# Substitutions in a minibinder against a KaiB domain-containing protein

The target was a KaiB domain-containing protein from Alphaproteobacteria.

Target sequence: MIKPLDPPPTAQAPGLPKVPGQSKQPPIRLQFFVAYSAPSSRAAMATLESVMKTLEDRVELEVIDVIRSPERALEEGILVTPALIRLFPGPKRTLIGDLRSESALRRFLHDSPLQPER

Starting binder sequence: SSEKKKKLLKEIQELVERYYEEVEEFKRRNGFGAYEYTEEEAGEEDDDPDDNAEVLREIFKLEERFKGELLDKLKELLDQ

A model of the two together, with the target as the first chain:
């Protein structure tokens, strides 16, 4: 893993990968739908942040405020917030409800079982 | 008109806020736990149809009303 290239004075490349030629493995791609005024959304954010600090995998996270961007929620059929969609690795999976368990989030981020583990 | 558009956009935002507040309150009252699904599993019945299934059914009703109301507002906005 290559560290960030620069300290961020006049950083004008926020939307680009950190090192395009060096990050050949695709990151875990997530979309996180929240209503910021909701306590459950804030709790889920805190848990997700904690989990992401300790992941070795790169994570590309997009946070969508369903109040400010309801069209995004409609496009994905988001019934309930907080909702976490894992776009990659496939298949696309969605986790809704109580997202306060770090172990459940870690399984969701990496586990792609066709059958339950014994 | 511009004022009608601004009012309509505000109504849309309030509609969305109301929907997610209703869902949040419903989850609080009923103890909704974590629920995971994939697009592949969408047509497959879970072998555990207990309390989560009923909670999801009620949330689905709220969502259907919300989608209808939102689509009506969006159509009205497009007619401006």
């Amino acid at each position: 893993m290559i560290k960030p290239l620069d300290p961020p004075p006049t950083a004008q490349a926020p939307g680009l990968p950190k090192v395009p030629g060096q990050s050949k493995q695709p990151p875990i791609r997530l979309q996180f739908f929240v209503a910021y005024s909701a306590p459950s959304s804030r709790a889920a954010m805190a848990t997700l942040e904690s989990v992401m600090k300790t992941l070795e995998d790169r994570v590309e996270l997009e946070v969508i405020d369903v109040i400010r961007s309801p069209e995004r929620a409609l496009e994905e059929g988001i019934l309930v917030t907080p909702a976490l969609i894992r776009l990659f690795p496939g298949p696309k999976r969605t986790l809704i409800g109580d997202l306060r368990s770090e172990s459940a989030l870690r399984r969701f981020l990496h586990d792609s079982p066709l059958q339950p583990e014994r | 008109s511009s004022e009608k558009k601004k009012k309509l956009l505000k109504e849309i935002q309030e509609l969305v806020e109301r929907y997610y507040e209703e869902v949040e309150e419903f989850k609080r009252r009923n103890g909704f736990g974590a629920y995971e699904y994939t697009e592949e599993e969408a047509g497959e019945e879970d072998d555990d149809p207990d309390d989560n299934a009923e909670v999801l059914r009620e949330i689905f009703k709220l969502e259907e009303r919300f989608k209808g109301e939102l689509l009506d507002k969006l159509k009205e906005l497009l007619d401006q």

All structures and binding outcomes below were computed, not measured.

## Helix 1 and the strand pairing

In step 1, Y19F/Y20N/Y37F/L74F was predicted to bind more strongly than the starting design and became the running best. The start had no reliable placement on the target. Now, in helix 1, F19 lay against target L79 and V80, while N20 touched target A35 and hydrogen-bonded to target T81. Strand residue F37 paired its backbone with target T94 and contacted target I96, and F74 in helix 3 covered target P70, E71 and L74. No single substitution could be credited.

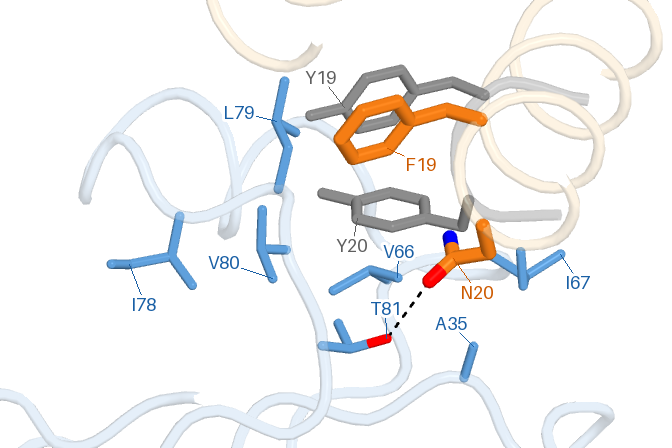
Y20N and Y19F near target A35, L79, V80 and T81, with old side chains gray, new ones orange and target residues blue. Each close-up shows one of several predicted models, with close polar atoms joined by dashes; the description keeps to bonds found in a majority of the models.

In step 2, E24A/Y35R/F37Y/E63Q was modelled as an equivalent binder and was not kept. A24 in helix 1 lost the hydrogen bond to target S40, while Q63 in helix 3 added one to the backbone of target V80, possibly offsetting it. Strand positions 35 and 37 stayed paired with target I96 and T94, through backbone bonds that require no particular side chain.

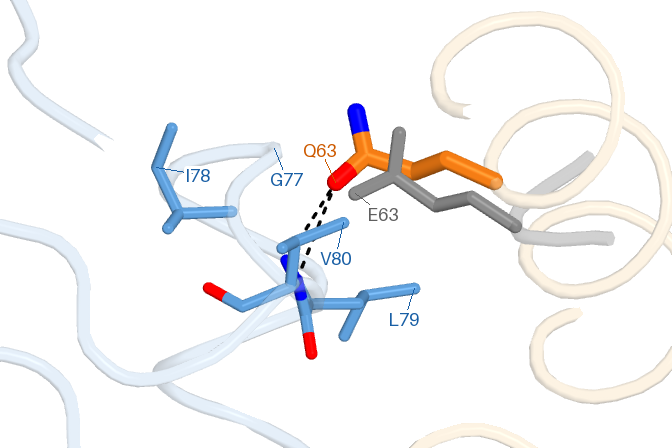
E63Q beside target G77, I78, L79 and V80.

For N20T/G33N/Y35L/I59W in step 3, predicted affinity was similar, leaving the running best unchanged. The binder shifted: T20 lost the hydrogen bond to target T81, and loop position 33 and F37 lost their pairing with target D98 and T94. W59 in helix 3 still touched target V80. New contacts, including E24 against target P39, may have compensated.

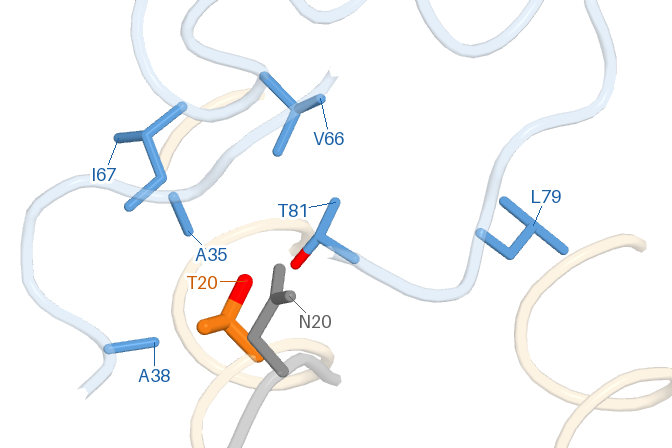
N20T beside target A35 and T81.

In step 4, F19R/F32L/I59L/L71D was predicted to lose much of its affinity and was discarded. No dependable complex emerged. F19 and I59 had shared target V80, and loop residue F32 had covered target I96 and G97. Charges at positions 19 and 71, near target L79 and L74 respectively, plausibly suited these nonpolar surfaces poorly.

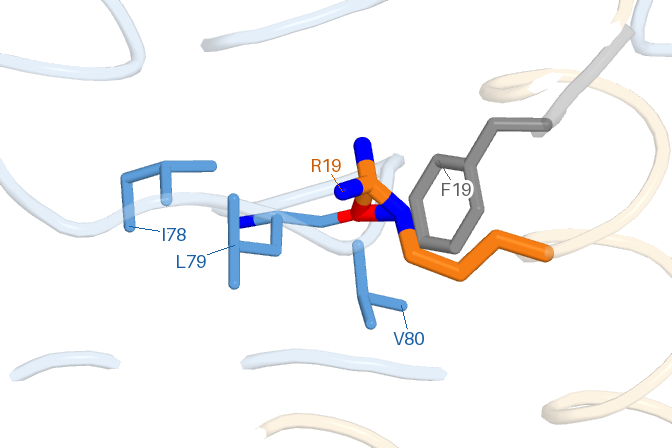
F19R beside target I78, L79 and V80.

## The helices around target L74 to T81

The computed binding outlook for Q13R/E14Q/E63Q in step 5 was positive, and it became the running best. In helix 1, R13 kept the contact with target I67, and position 14 stayed off the interface. Whereas E63 had hydrogen-bonded to the backbone of target L79, Q63 also reached that of target G77 and V80. An amide both donates and accepts hydrogen bonds, which may suit this loop, although E63Q had brought no net gain in step 2.

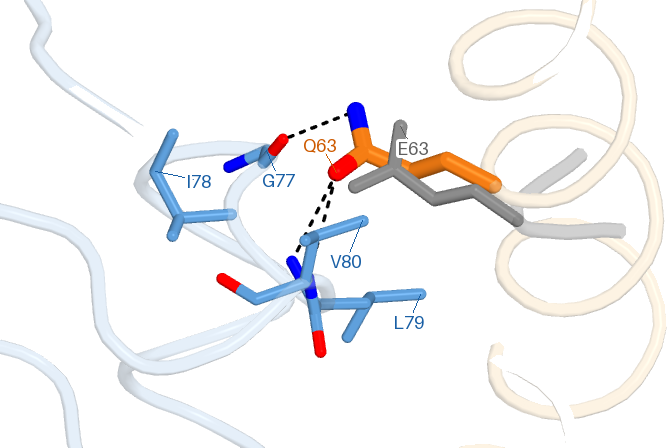
E63Q against the target loop from G77 to V80.

In step 6, F19Y/E24Y/L70Q was predicted to be a far weaker binder and was dropped. It could not be placed reliably. Previously, E24 had bonded to target S40, and L70 in helix 3 had touched target P70, L74 and L79. Restoring a hydroxyl at position 19, beside nonpolar target L79 and V80, was one plausible cause.

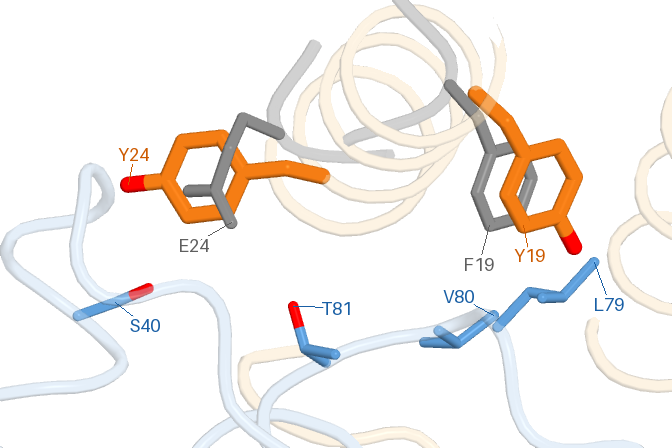
E24Y and F19Y laid onto the earlier pose, near target S40, L79 and V80.

In step 7, the computed verdict on E36I/K67W/L70Q was an equivalent binder, and the running best stood. Strand residue I36 traded a salt bridge with target R93 for packing, while staying against target L95 and F108. In helix 3, position 67 moved from target L74 to L79, and Q70 disengaged. L70Q was thus tolerated here, making it a less likely sole cause in step 6.

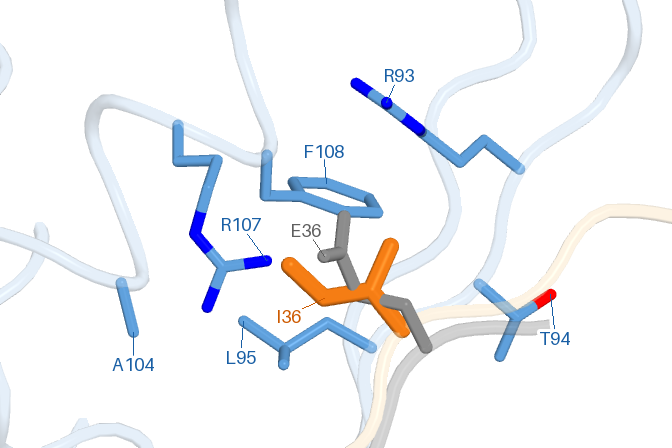
E36I beside target R93, L95 and F108.

For F19L/V23A/K27D/F74L in step 8, modelled affinity was similar, and nothing was carried forward. L19 retained target L79 and V80, and binder L74 retained target P70 and L74, suggesting that neither position required an aromatic ring. In helix 1, A23 settled against target V80 and D27 lost the bond to the backbone of target T81, which N20 now reached.

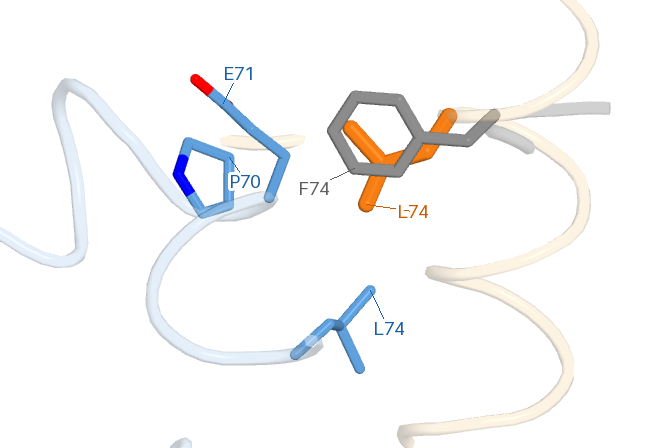
F74L beside target P70, E71 and L74.

## The strand and its flanks

In step 9, G33R/Y35L/L71Y was predicted to keep its affinity and was not adopted. R33 and L35 preserved backbone pairing with target D98 and I96, and L35 also leaned on the latter. Y71 took over the contact with target L74. The pairing appeared tolerant of different side chains.

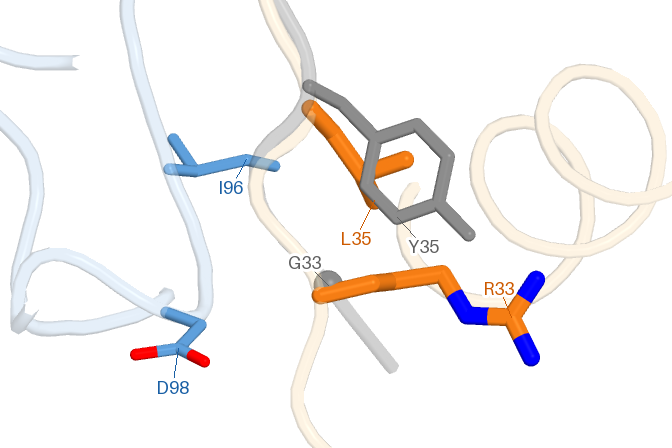
Y35L and G33R beside target I96 and D98.

The predicted outlook for F19E/F37S/L56I in step 10 was strongly negative, and it was rejected. No convincing binding mode remained. E19 would put a charge against target L79 and V80, and S37 removed the ring that had covered target T94 and I96; either could explain the loss. L56 in helix 3 had only grazed target I96.

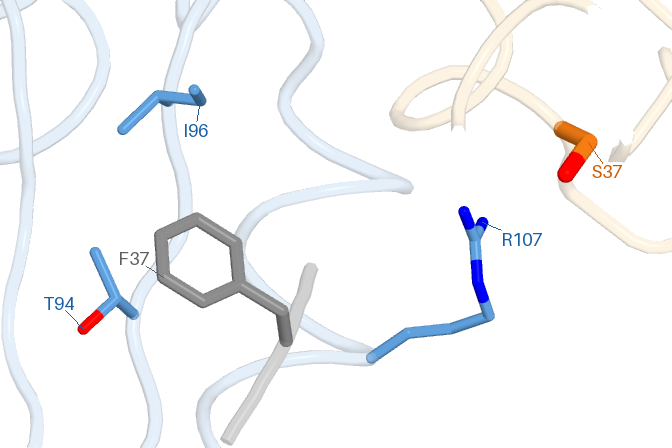
F37S laid onto the earlier pose, beside target T94 and I96.

In step 11, A34W/Q63K/L70W was modelled as a far weaker binder and was set aside. Its placement became uncertain. Strand residue A34 had lightly touched target L95, I96 and D98. Tryptophan may have been too bulky there or at position 70, and lysine probably could not reproduce the bonds from Q63 to the target backbone.

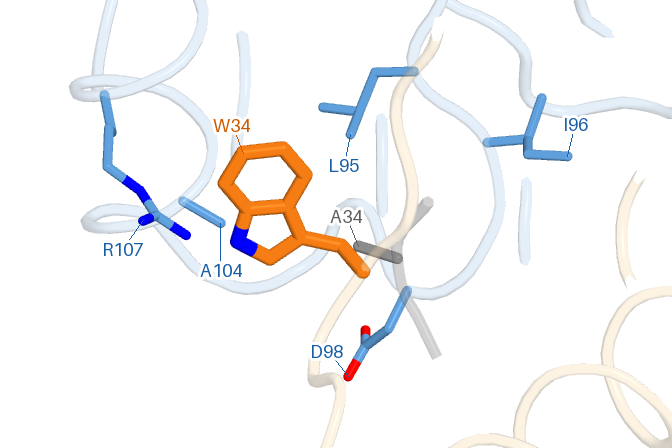
A34W beside target L95, I96 and D98.

In step 12, the computed verdict on E24A/G31N/E39D was an impaired binder, so the running best stood. A24 again lost the bond to target S40, loop position 31 remained out of contact, and D39 in helix 2 kept the salt bridge to target K92. The missing bond may have mattered, although E24A had been tolerated among the substitutions of step 2.

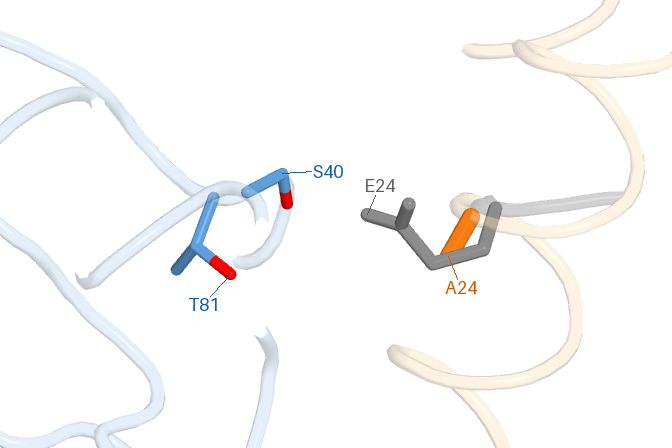
E24A beside target S40 and T81.

## Helical contacts and the interface rim

For V23D/E39D/D79A in step 13, predicted affinity was higher, giving a new running best. V23 had only brushed target V80, whereas D23 rested against it and hydrogen-bonded to the backbone of target T81. D39 still paired with target K92, A79 in helix 3 made no steady contact, and K67 reached target G77. The new hydrogen bond was a plausible contributor, though V23D was not tested alone.

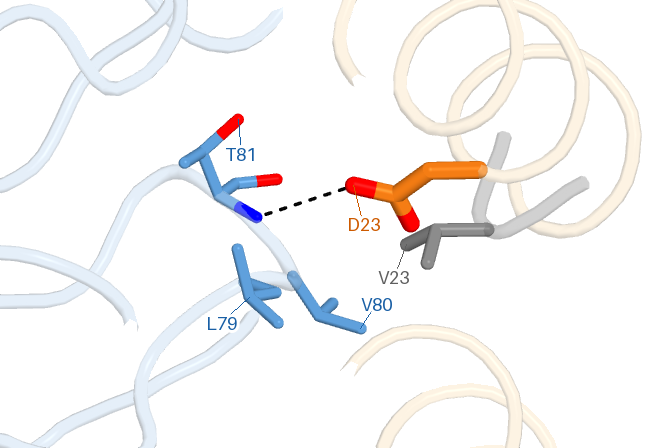
V23D beside target L79, V80 and T81.

In step 14, E17A/Y35Q/Q63Y/K67S was predicted to lose affinity heavily and was discarded. No reliable complex formed. E17 in helix 1 had touched target I67, and K67 had spanned target L74, G77 and L79. Shortening both may have cost packing, and, as in step 11, the loss coincided with removal of the loop-binding amide of Q63.

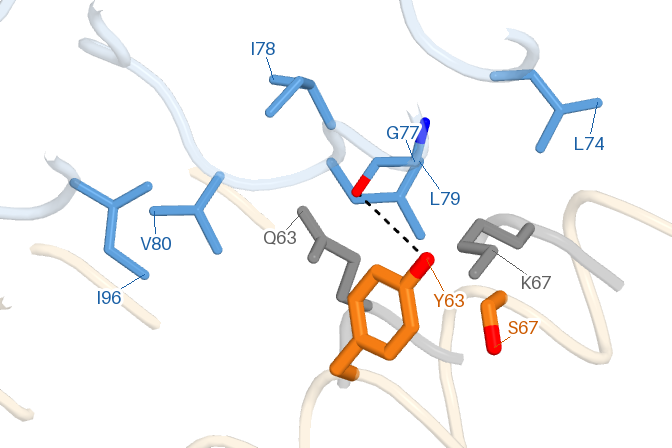
Q63Y and K67S near target L74, G77, L79 and V80.

The modelled outlook for E45L/F66L/G68E in step 15 was positive, and it became the running best. In helix 3, L66 kept the contact with target L79; neither E68 nor L45 in helix 2 engaged the target. F60 gained target I96 and K67 bonded to the backbone of target G77, while Q63 lost its bond there and D23 largely disengaged. These exchanges did not clearly explain the gain; replacing glycine may have stabilized helix 3.

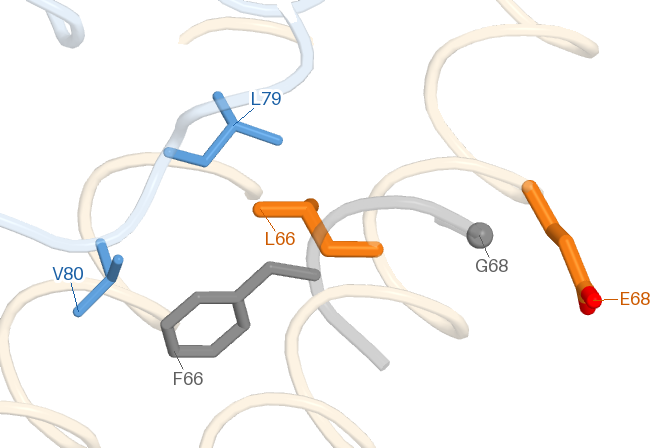
F66L and G68E with target L79 and V80.

In step 16, V16N/D23E/D39Q was predicted to bind far more weakly and was dropped. In helix 1, V16 had rested on target V66 and I67, whereas N16 bonded to target T81 in a shifted complex. E17 left target I67, F19 left target L79, and neither E23 nor Q39 made firm contact. Losing the nonpolar side chain at position 16 may have dislodged the helix.

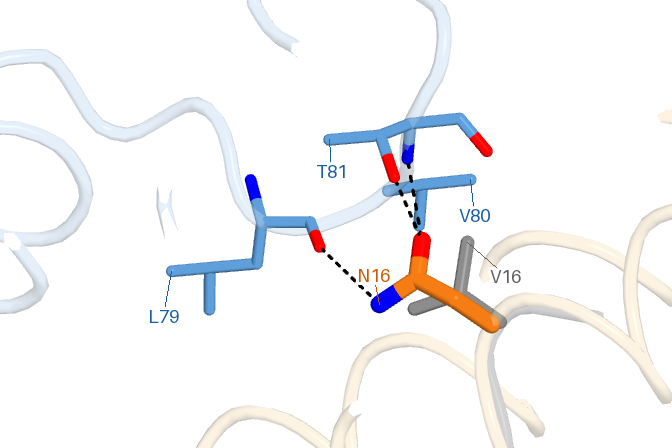
V16N near target L79, V80 and T81, with the old binder laid onto the new pose.

In step 17, R13A/D23N/L71E was modelled as a severely impaired binder and was rejected. A13 scarcely reached target I67, N23 remained marginal, and K67 lost its hold on target G77. E71 still touched target L74, but with a carboxylate that probably suited leucine poorly, echoing L71D in step 4.

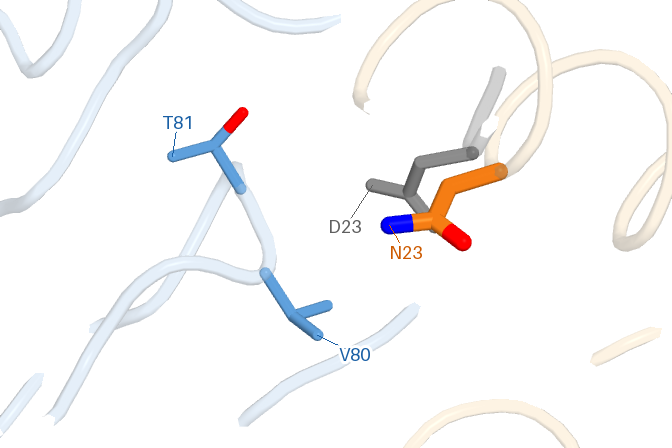
D23N beside target V80 and T81.

## The assembled interface

The best design came from step 15 and was predicted to bind far better than the start. It combined the substitutions of steps 1, 5, 13 and 15.

Final binder sequence: SSEKKKKLLKEIRQLVERFNEEDEEFKRRNGFGAYEFTDEEAGELDDDPDDNAEVLREIFKLQERLKEELLDKFKELLAQ

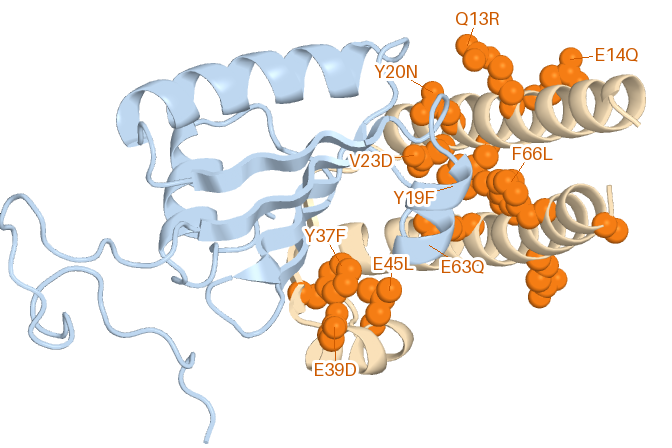
The final complex, with the target pale blue, the binder pale orange and side chains that differ from the start as orange spheres.

The predictions favored nonpolar cover for target L79 and V80, provided by phenylalanine or leucine at binder position 19 together with I59, L66 and L70. They also favored V16 and a long side chain at position 13 against target I67, and hydrophobic or aromatic residues at 71 and 74 against target L74. Around this packing, the preferred polar groups were Q63 and K67 on the target's loop backbone, N20 and K27 at target T81, and E24 at target S40. Binder positions 33, 35 and 37 supplied backbone pairing and accepted several side chains, with an aromatic ring preferred at 37.

The predictions disfavored charge or a hydroxyl at 19, acids at 71, asparagine at 16, serine at 37, lysine or tyrosine at 63, and tryptophan at 34 or 70. Each was tried only alongside other substitutions, so these individual preferences remained inferences.